Scientist: The starting design is an antibody Fv against bacterial small ribosomal subunit protein bS6.

The target is: MNSYALTLVLKTDLDEKVRKELLESVTKKFEKIGKTDSAKASTVKEDLWGARDLAYPIKHQTKGWYAHYLFDADPQVAASLDKTLKIEEDILRYLLVRV

The design is: VH: EVQLVESGGGLVQPGGSLRLSCAASGFTFSKNWMNWVRQAPGKGLEWVGEIRKKFFDYTTHYAESVKGRFTISRDDSKNSLYLQMNSLKTEDTAVYYCARIIILPILAPKDEPNVEPWGQGTTVTVSS VL: DIVMTQTPLSLSVTPGQPASISCKSSQSLVELSDYIYLNWVLQKPGQSPQRLIYEGTNRDSGVPDRFSGSGSGTDFTLKISRVEAEDVGVYYCMQIVGGYTFGQGTKLEIK

This is the structural model for those sequences.
């Protein structure tokens, strides 16, 4: 069980519903919600910054939609998440690091 | 302009205590991890410890050489970082720097400065 | 603790010639997302340290393009394509995985 930080930079032209669904699909991989007392032990923290100017263009975009997460997970969960994030078209950039 | 200014250094006897302060300006102090680094006379750089930001519950970590003797704290309302040094030893003699070390600089948005300032240092001398 | 080993510890270079500094870590500084937990820090004579390269390869603001960082895993290199008089000082590699440690430093001097 390690602690991880995840920064997501999404396209800013996503519909709000599409963005919410994307974020939920990502967070479900490391959240334990609703069915066990271990959901209270879930240390998922979320910080949504919204649209911000990028320091440099990414895929021809000058703005990105920022979301930050802090969570605990087994290394195998983090590795699986990394593979999923690498191929997600609506994610301009991400950084998943152990903290 | 981003600045860090250390203060509180001085001459102290072995076994004594000293509290260092670091005043920050020109960046959003509360959003940053902060560190202490020291340099003994004629020696290289040695990390002392870190304190993380509120998002990370202000968690602290220390080098083994100071663990149990030194305590790092911060006051985000005063943009200030502190180092409480107890049970000082002659090997703690050094210039002490406060430093901002950024973990995720490549993804920072344009309005968050990717600048790692170091202060000018404050000298601690531990001798009888 | 992660041990950081720099070579050489001292380097004397004729102006205009290249210089290369090696940094080796006792364990990988590259984890998920290809993030590189390595910085290069320069301390010029009589000055405080300053970050030179972050995330292994990225030059800090105001750092000339004759400086380049490279490497992955446990082996990292800082290169200066043409050394100038202003480049004198002590260069440190620094890991930021945890329990942060510096290499011993490499003193760069002009011949």
């Amino acid at each position: 069980m390690n602690s991880y930080a995840l920064t997501l930079v999404l396209k800013t032209d996503l519909d709000e519903k599409v963005r919410k669904e994307l974020l939920e699909s990502v967070t479900k991989k490391f959240e334990k919600i609703g069915k066990t007392d271990s959901a209270k032990a879930s240390t998922v923290k979320e910080d949504l910054w919204g649209a911000r100017d990028l320091a440099y263009p990414i895929k021809h975009q000058t703005k990105g939609w920022y979301a930050h997460y802090l969570f605990d997970a087994d290394p195998q969960v983090a590795a699986s998440l990394d593979k999923t994030l690498k191929i997600e078209e609506d994610i301009l950039r991400y950084l998943l690091v152990r903290v | 302009e981003v600045q860090l200014v250390e203060s509180g250094g001085g001459l102290v006897q072995p076994g004594g205590s000293l509290r260092l302060s670091c005043a920050a300006s020109g960046f959003t102090f509360s959003k940053n991890w902060m560190n202490w680094v020291r340099q003994a006379p004629g020696k290289g750089l040695e990390w002392v410890g870190e304190i993380r930001k509120k998002f990370f519950d202000y968690t602290t970590h220390y080098a083994e050489s100071v663990k149990g003797r030194f305590t790092i704290s911060r006051d985000d309302s005063k943009n200030s970082l502190y180092l409480q040094m107890n049970s000082l030893k002659t090997e703690d003699t050094a210039v002490y720097y406060c430093a901002r070390i950024i973990i995720l600089p490549i993804l920072a948005p344009k309005d968050e400065p990717n600048v790692e300032p170091w202060g000018q240092g404050t000298t601690v001398t531990v001798s009888s | 603790d992660i041990v950081m080993t720099q070579t050489p510890l001292s380097l004397s270079v004729t102006p205009g010639q290249p210089a290369s500094i090696s940094c080796k870590s006792s364990q990988s500084l590259v984890e998920l997302s290809d993030y590189i937990y390595l910085n290069w820090v320069l301390q010029k004579p009589g000055q405080s340290p300053q970050r030179l390269i972050y995330e292994g390869t990225n030059r800090d603001s105001g750092v000339p393009d004759r400086f380049s960082g490279s490497g992955s895993g446990t082996d990292f290199t800082l290169k200066i394509s043409r050394v100038e008089a202003e480049d004198v000082g002590v260069y440190y590699c620094m890991q930021i995985v945890g329990g942060y440690t510096f290499g011993q430093g490499t003193k760069l001097e002009i011949k």

How does it sit?

Colleague: All structures and binding changes here are computed, not measured. Numbering runs sequentially along each chain, with HC and LC marking the antibody's heavy and light chains.

The Fv covers the target's sheet. In CDR-H2, HC F55 and F56 rest against target L70, and HC D57 pairs with target K45. CDR-H3 stretches from target L95 to R52 and D53, while CDR-L1 meets target Y4, D82 and L95 through R98.

Scientist: How does HC K54G+F55L+P109Y with LC L32N stack up against the start?

Colleague: Far behind in predicted binding. Originally, HC K54 grazes target K45, HC F55 lies along target K45 to D47, HC P109 meets target W49, R52 and Y66, and LC L32 meets target Y4, D82 and L96. The mutant cannot be placed reliably. Disrupted packing is plausible, but no single substitution can be blamed.

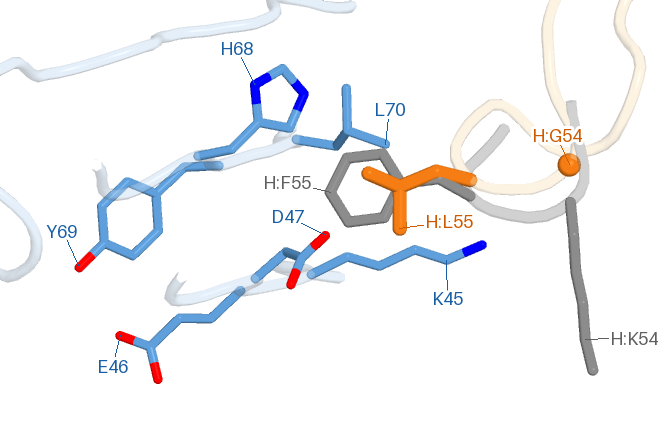
HC F55L+K54G near target K45, D47 and L70, with old side chains gray, new ones orange and target residues blue. Dashes in these pictures mark polar contacts in a single prediction; the text counts only contacts that most of the models share.

Scientist: Does HC I106Y reduce affinity?

Colleague: No, predicted affinity stays about the same. Isoleucine only brushes target L95, whereas tyrosine contacts and hydrogen-bonds with target Y56 and R93. These additions bring no clear benefit, so the start remains the working design.

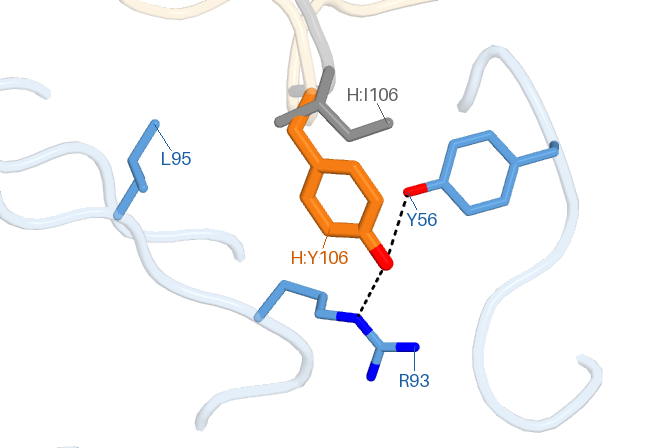
HC I106Y beside target Y56, R93 and L95.

Scientist: Say we introduce HC R52V+P109Q. Gain, loss or no real change?

Colleague: A large predicted loss. HC R52 normally leans on target V99, and HC P109 on target W49, R52 and Y66. No dependable pose emerges. Removing proline may loosen CDR-H3, though its effect isn't isolated.

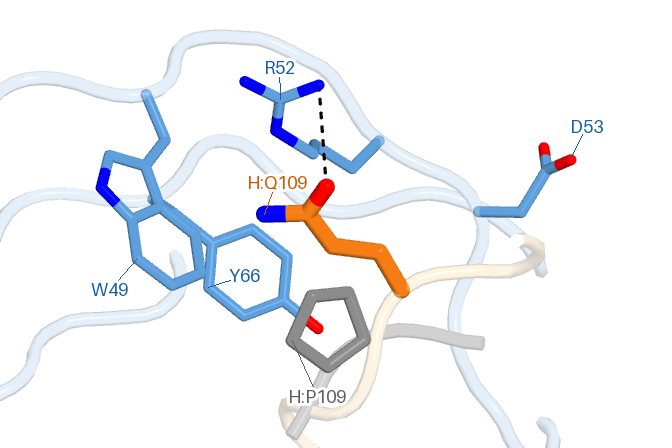
HC P109Q among target W49, R52, D53 and Y66.

Scientist: How does HC L104Y+I106S+A108L with LC Y35F compare?

Colleague: It comes out ahead in predicted binding and becomes the working design. HC S106 hydrogen-bonds to target R93, where a small polar residue seems a reasonable partner. HC Y104 and LC F35 keep their predecessors' contact with target L95 but ease off V97. HC L108, like alanine, only skims target A55 and Y66. Elsewhere, HC F55 gains target H68 and HC W33 loses target V99. The credit belongs to the group.

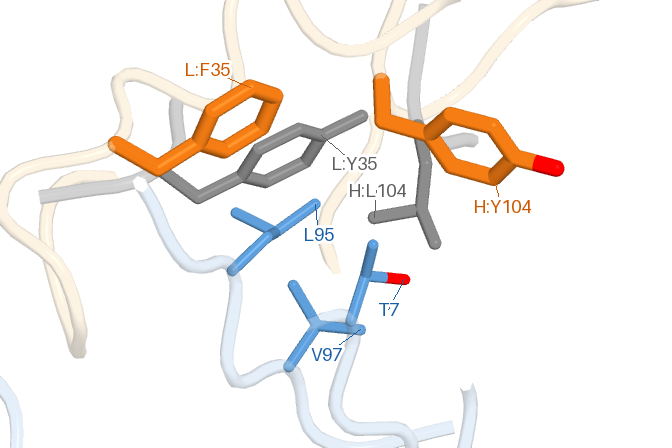
HC L104Y and LC Y35F near target T7, L95 and V97.

Scientist: Does HC K110S with LC E31Q+L32R+D34W weaken binding?

Colleague: Yes, sharply in the prediction, so it is dropped. In the working design, HC K110 bonds backbone to backbone with target D53, LC E31 grazes target R98, and LC D34 forms a salt bridge with target K86. The mutant's placement is uncertain, but losing that acid and putting charge at LC 32, beside target Y4 and L96, could both hurt.

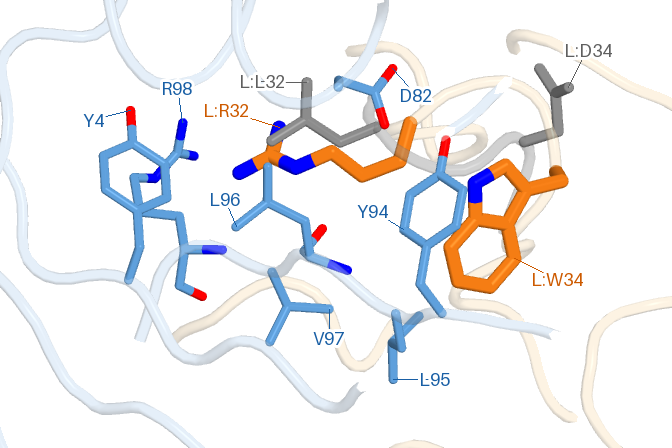
LC L32R+D34W overlaid on the earlier design's pose, near target Y4, D82 and L96.

Scientist: Suppose we make LC F35W. Gain, loss or neither?

Colleague: Neither, by the prediction, and phenylalanine stays. Both rings rest on target L95, so the larger one apparently adds little. Nearby, LC S33 trades contact with target L95 for a hydrogen bond to target D82.

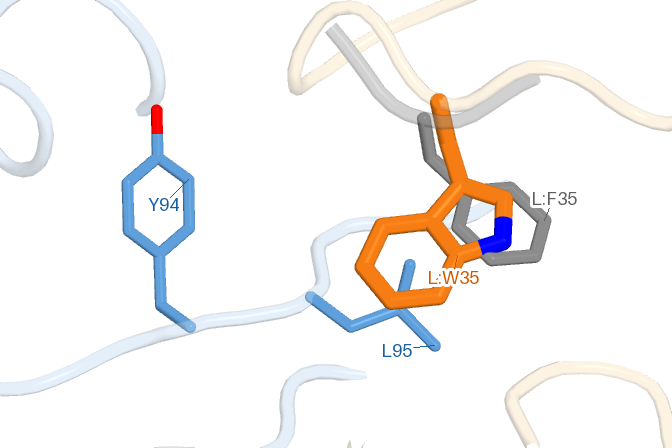
LC F35W beside target Y94 and L95.

Scientist: Where does HC R52D with LC L32F stand against the working design?

Colleague: Far behind in modelled binding, with no trustworthy pose. HC R52 only brushes target V99 beforehand, while LC L32 fits against target Y4, D82 and L96. The charge reversal, the bulkier ring or both could be responsible.

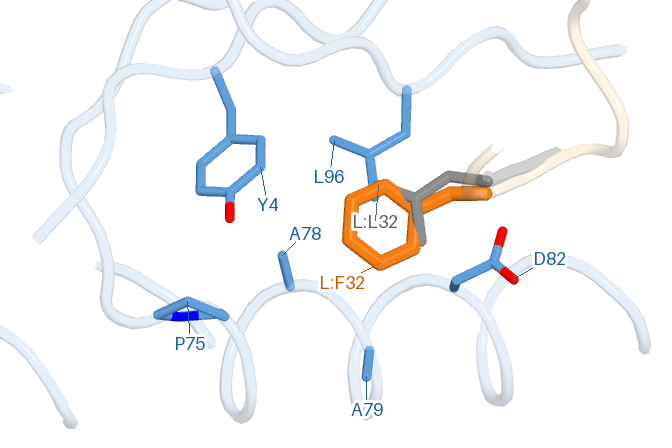
LC L32F near target Y4, A78, D82 and L96.

Scientist: Does HC P109R with LC D34S lower affinity?

Colleague: Yes, predicted affinity falls steeply, and the mutant's contacts can't be established. Arginine replaces a proline lying against target R52, which may cause repulsion, and serine removes the charge that pairs with target K86. Neither is kept.

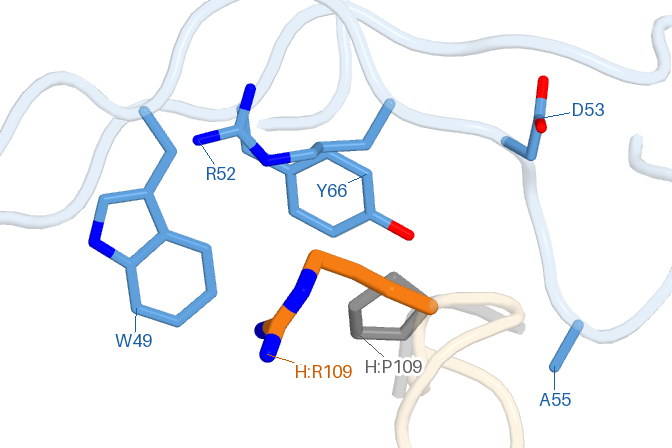
HC P109R near target W49, R52 and Y66.

Scientist: Say we put in HC F56Y. What happens to binding?

Colleague: A predicted gain, making this the working design. Phenylalanine touches target A5, L70 and V99. Tyrosine keeps L70 and hydrogen-bonds to target H68, so its hydroxyl probably helps by finding a polar partner beside a hydrophobic patch. Elsewhere, HC W33 regains target V99 and LC L32 reaches target A78, while HC P109 loses target W49.

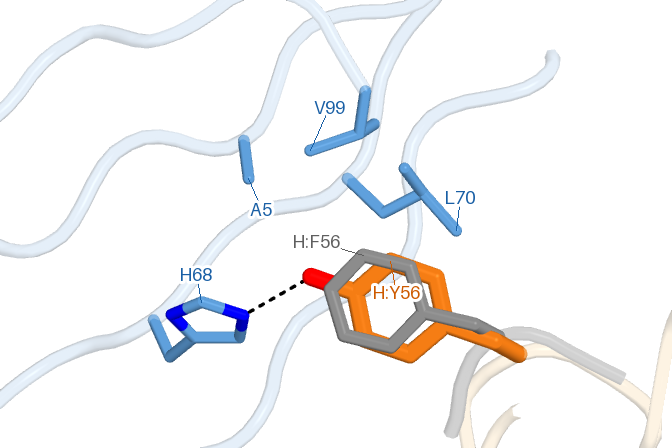
HC F56Y among target A5, H68, L70 and V99.

Scientist: How does HC F55N+K110N+D111W with LC L32H measure up?

Colleague: Far behind in predicted binding, and without a reliable placement. It removes the HC F55 ring from target K45 to D47 and the HC D111 charge from target R52. It also alters HC K110, against target D53 and A55, and makes LC 32 more polar beside target L96. Any of these might matter.

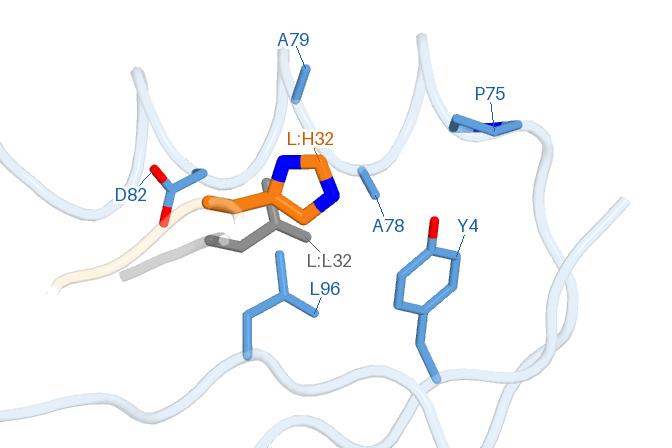
LC L32H near target Y4, A78, D82 and L96.

Scientist: Does LC Y37F+G98E cost affinity?

Colleague: No, computed affinity is about level, and the pair isn't adopted. Either ring at LC 37 covers target V97. LC E98 just reaches target R98, where glycine has no lasting contact, but LC E31 loses a salt bridge to that arginine, perhaps offsetting any benefit.

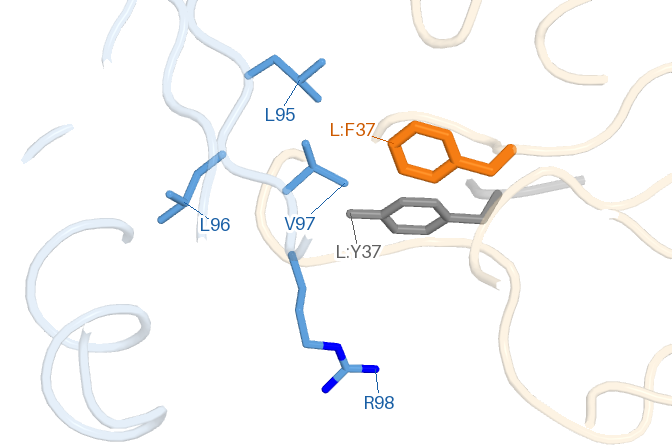
LC Y37F beside target L95 through R98.

Scientist: Suppose we combine HC I103R with LC G98E. Gain, loss or no change?

Colleague: No real change is predicted, so the working design stands. Neither original residue holds onto the target, and both replacements merely skim target R98, suggesting peripheral positions.

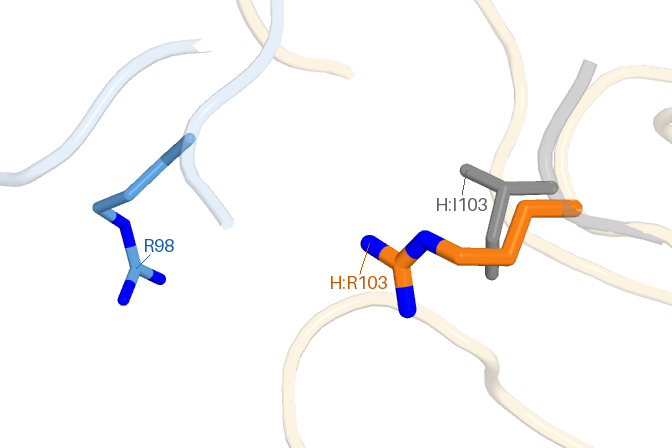
HC I103R near target R98.

Scientist: How does LC Y37F alone compare?

Colleague: Roughly level in predicted binding, so it isn't taken up here. Phenylalanine preserves the contact with target V97, suggesting the hydroxyl is dispensable, although LC S33 loses a hydrogen bond to target D82.

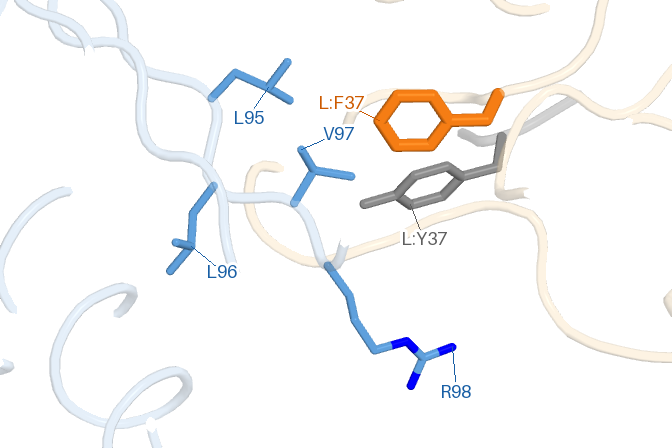
LC Y37F with target V97 and its neighbours.

Scientist: Does LC G98E alone reduce affinity?

Colleague: No, expected affinity holds steady, and glycine stays. Glutamate adds a salt bridge to target R98 where there was no stable contact. The cost of pulling both charges from water may cancel their attraction.

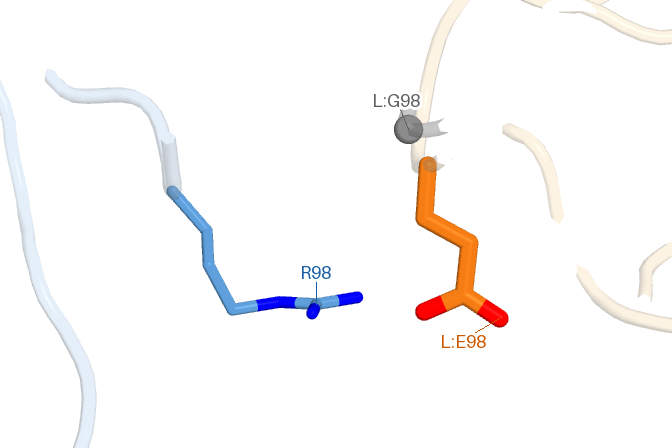
LC G98E beside target R98.

Scientist: Say we pair HC K53D with LC Y37F. Gain, loss or neither?

Colleague: A predicted gain, and both enter the working design. LC F37 still covers target V97 and is neutral alone, which points to HC K53D or the combination. Yet neither lysine nor aspartate at HC 53 steadily touches the target, so direct contacts don't explain it. HC K31 gains a salt bridge with target D47, possibly through altered local electrostatics, while LC S33 loses a backbone hydrogen bond to target D82.

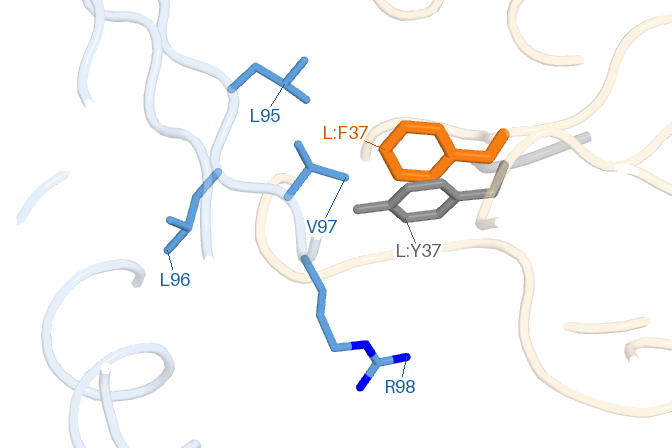
LC Y37F alongside target L95, L96, V97 and R98.

Scientist: How does HC P109R with LC E31Q stack up?

Colleague: Behind in predicted binding, so both are left out. Like proline, HC R109 contacts target R52 and Y66, but it puts like charges together, and HC D111 loses its salt bridge to target R52. That probably outweighs LC Q31 hydrogen-bonding to the backbone of target R98, a residue the glutamate only grazes.

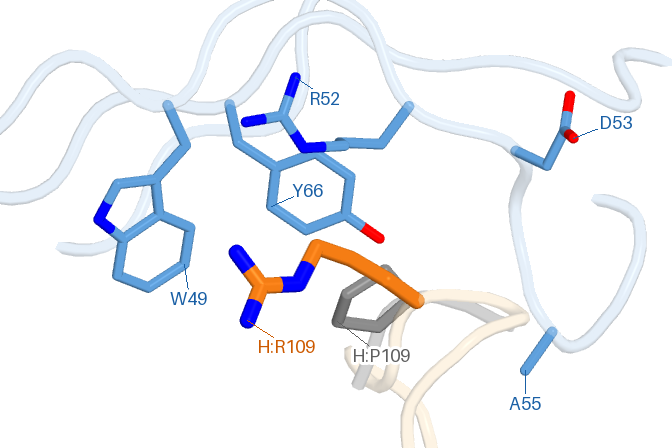
HC P109R among target R52, D53, A55 and Y66.

Scientist: Which design is best overall?

Colleague: The one carrying HC K53D+F56Y+L104Y+I106S+A108L and LC Y35F+Y37F. Its predicted binding is far better than the start's, with a confidently modelled interface.

Its sequence is: VH: EVQLVESGGGLVQPGGSLRLSCAASGFTFSKNWMNWVRQAPGKGLEWVGEIRDKFYDYTTHYAESVKGRFTISRDDSKNSLYLQMNSLKTEDTAVYYCARIIIYPSLLPKDEPNVEPWGQGTTVTVSS VL: DIVMTQTPLSLSVTPGQPASISCKSSQSLVELSDFIFLNWVLQKPGQSPQRLIYEGTNRDSGVPDRFSGSGSGTDFTLKISRVEAEDVGVYYCMQIVGGYTFGQGTKLEIK

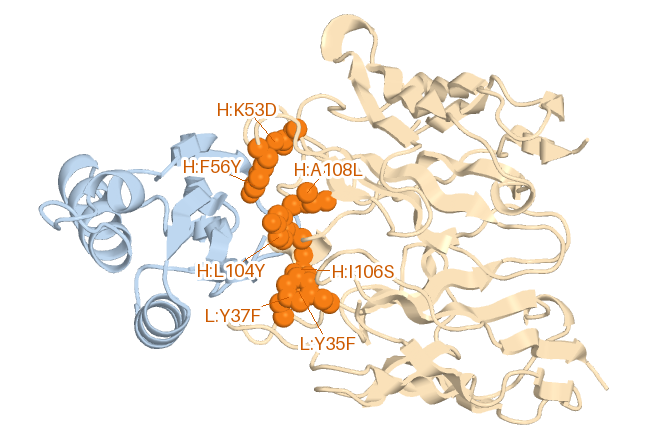
The whole final complex, with the target pale blue, the binder pale orange and side chains differing from the start as orange spheres.

Scientist: So what does this target want from a binder?

Colleague: The predictions favor hydrophobic cover for its sheet, with polar partners around it. That means rings at HC 55 and 56 over target L70, with tyrosine at HC 56 reaching target H68. HC Y104, HC L107 and LC F35 cover target L95, and an aromatic at LC 37 covers target V97. Around these, HC S106 bonds to target R93, and HC K110's backbone to target D53. The acids HC D57, HC D111 and LC D34 meet target K45, R52 and K86 respectively, while HC K31 meets target D47, perhaps helped by aspartate at HC 53.

They also favor keeping proline at HC 109 and leucine at LC 32. Every mutant replacing either falls behind, though always alongside other substitutions. Avoid added positive charge beside target R52, and expect little from extra contacts at target R98.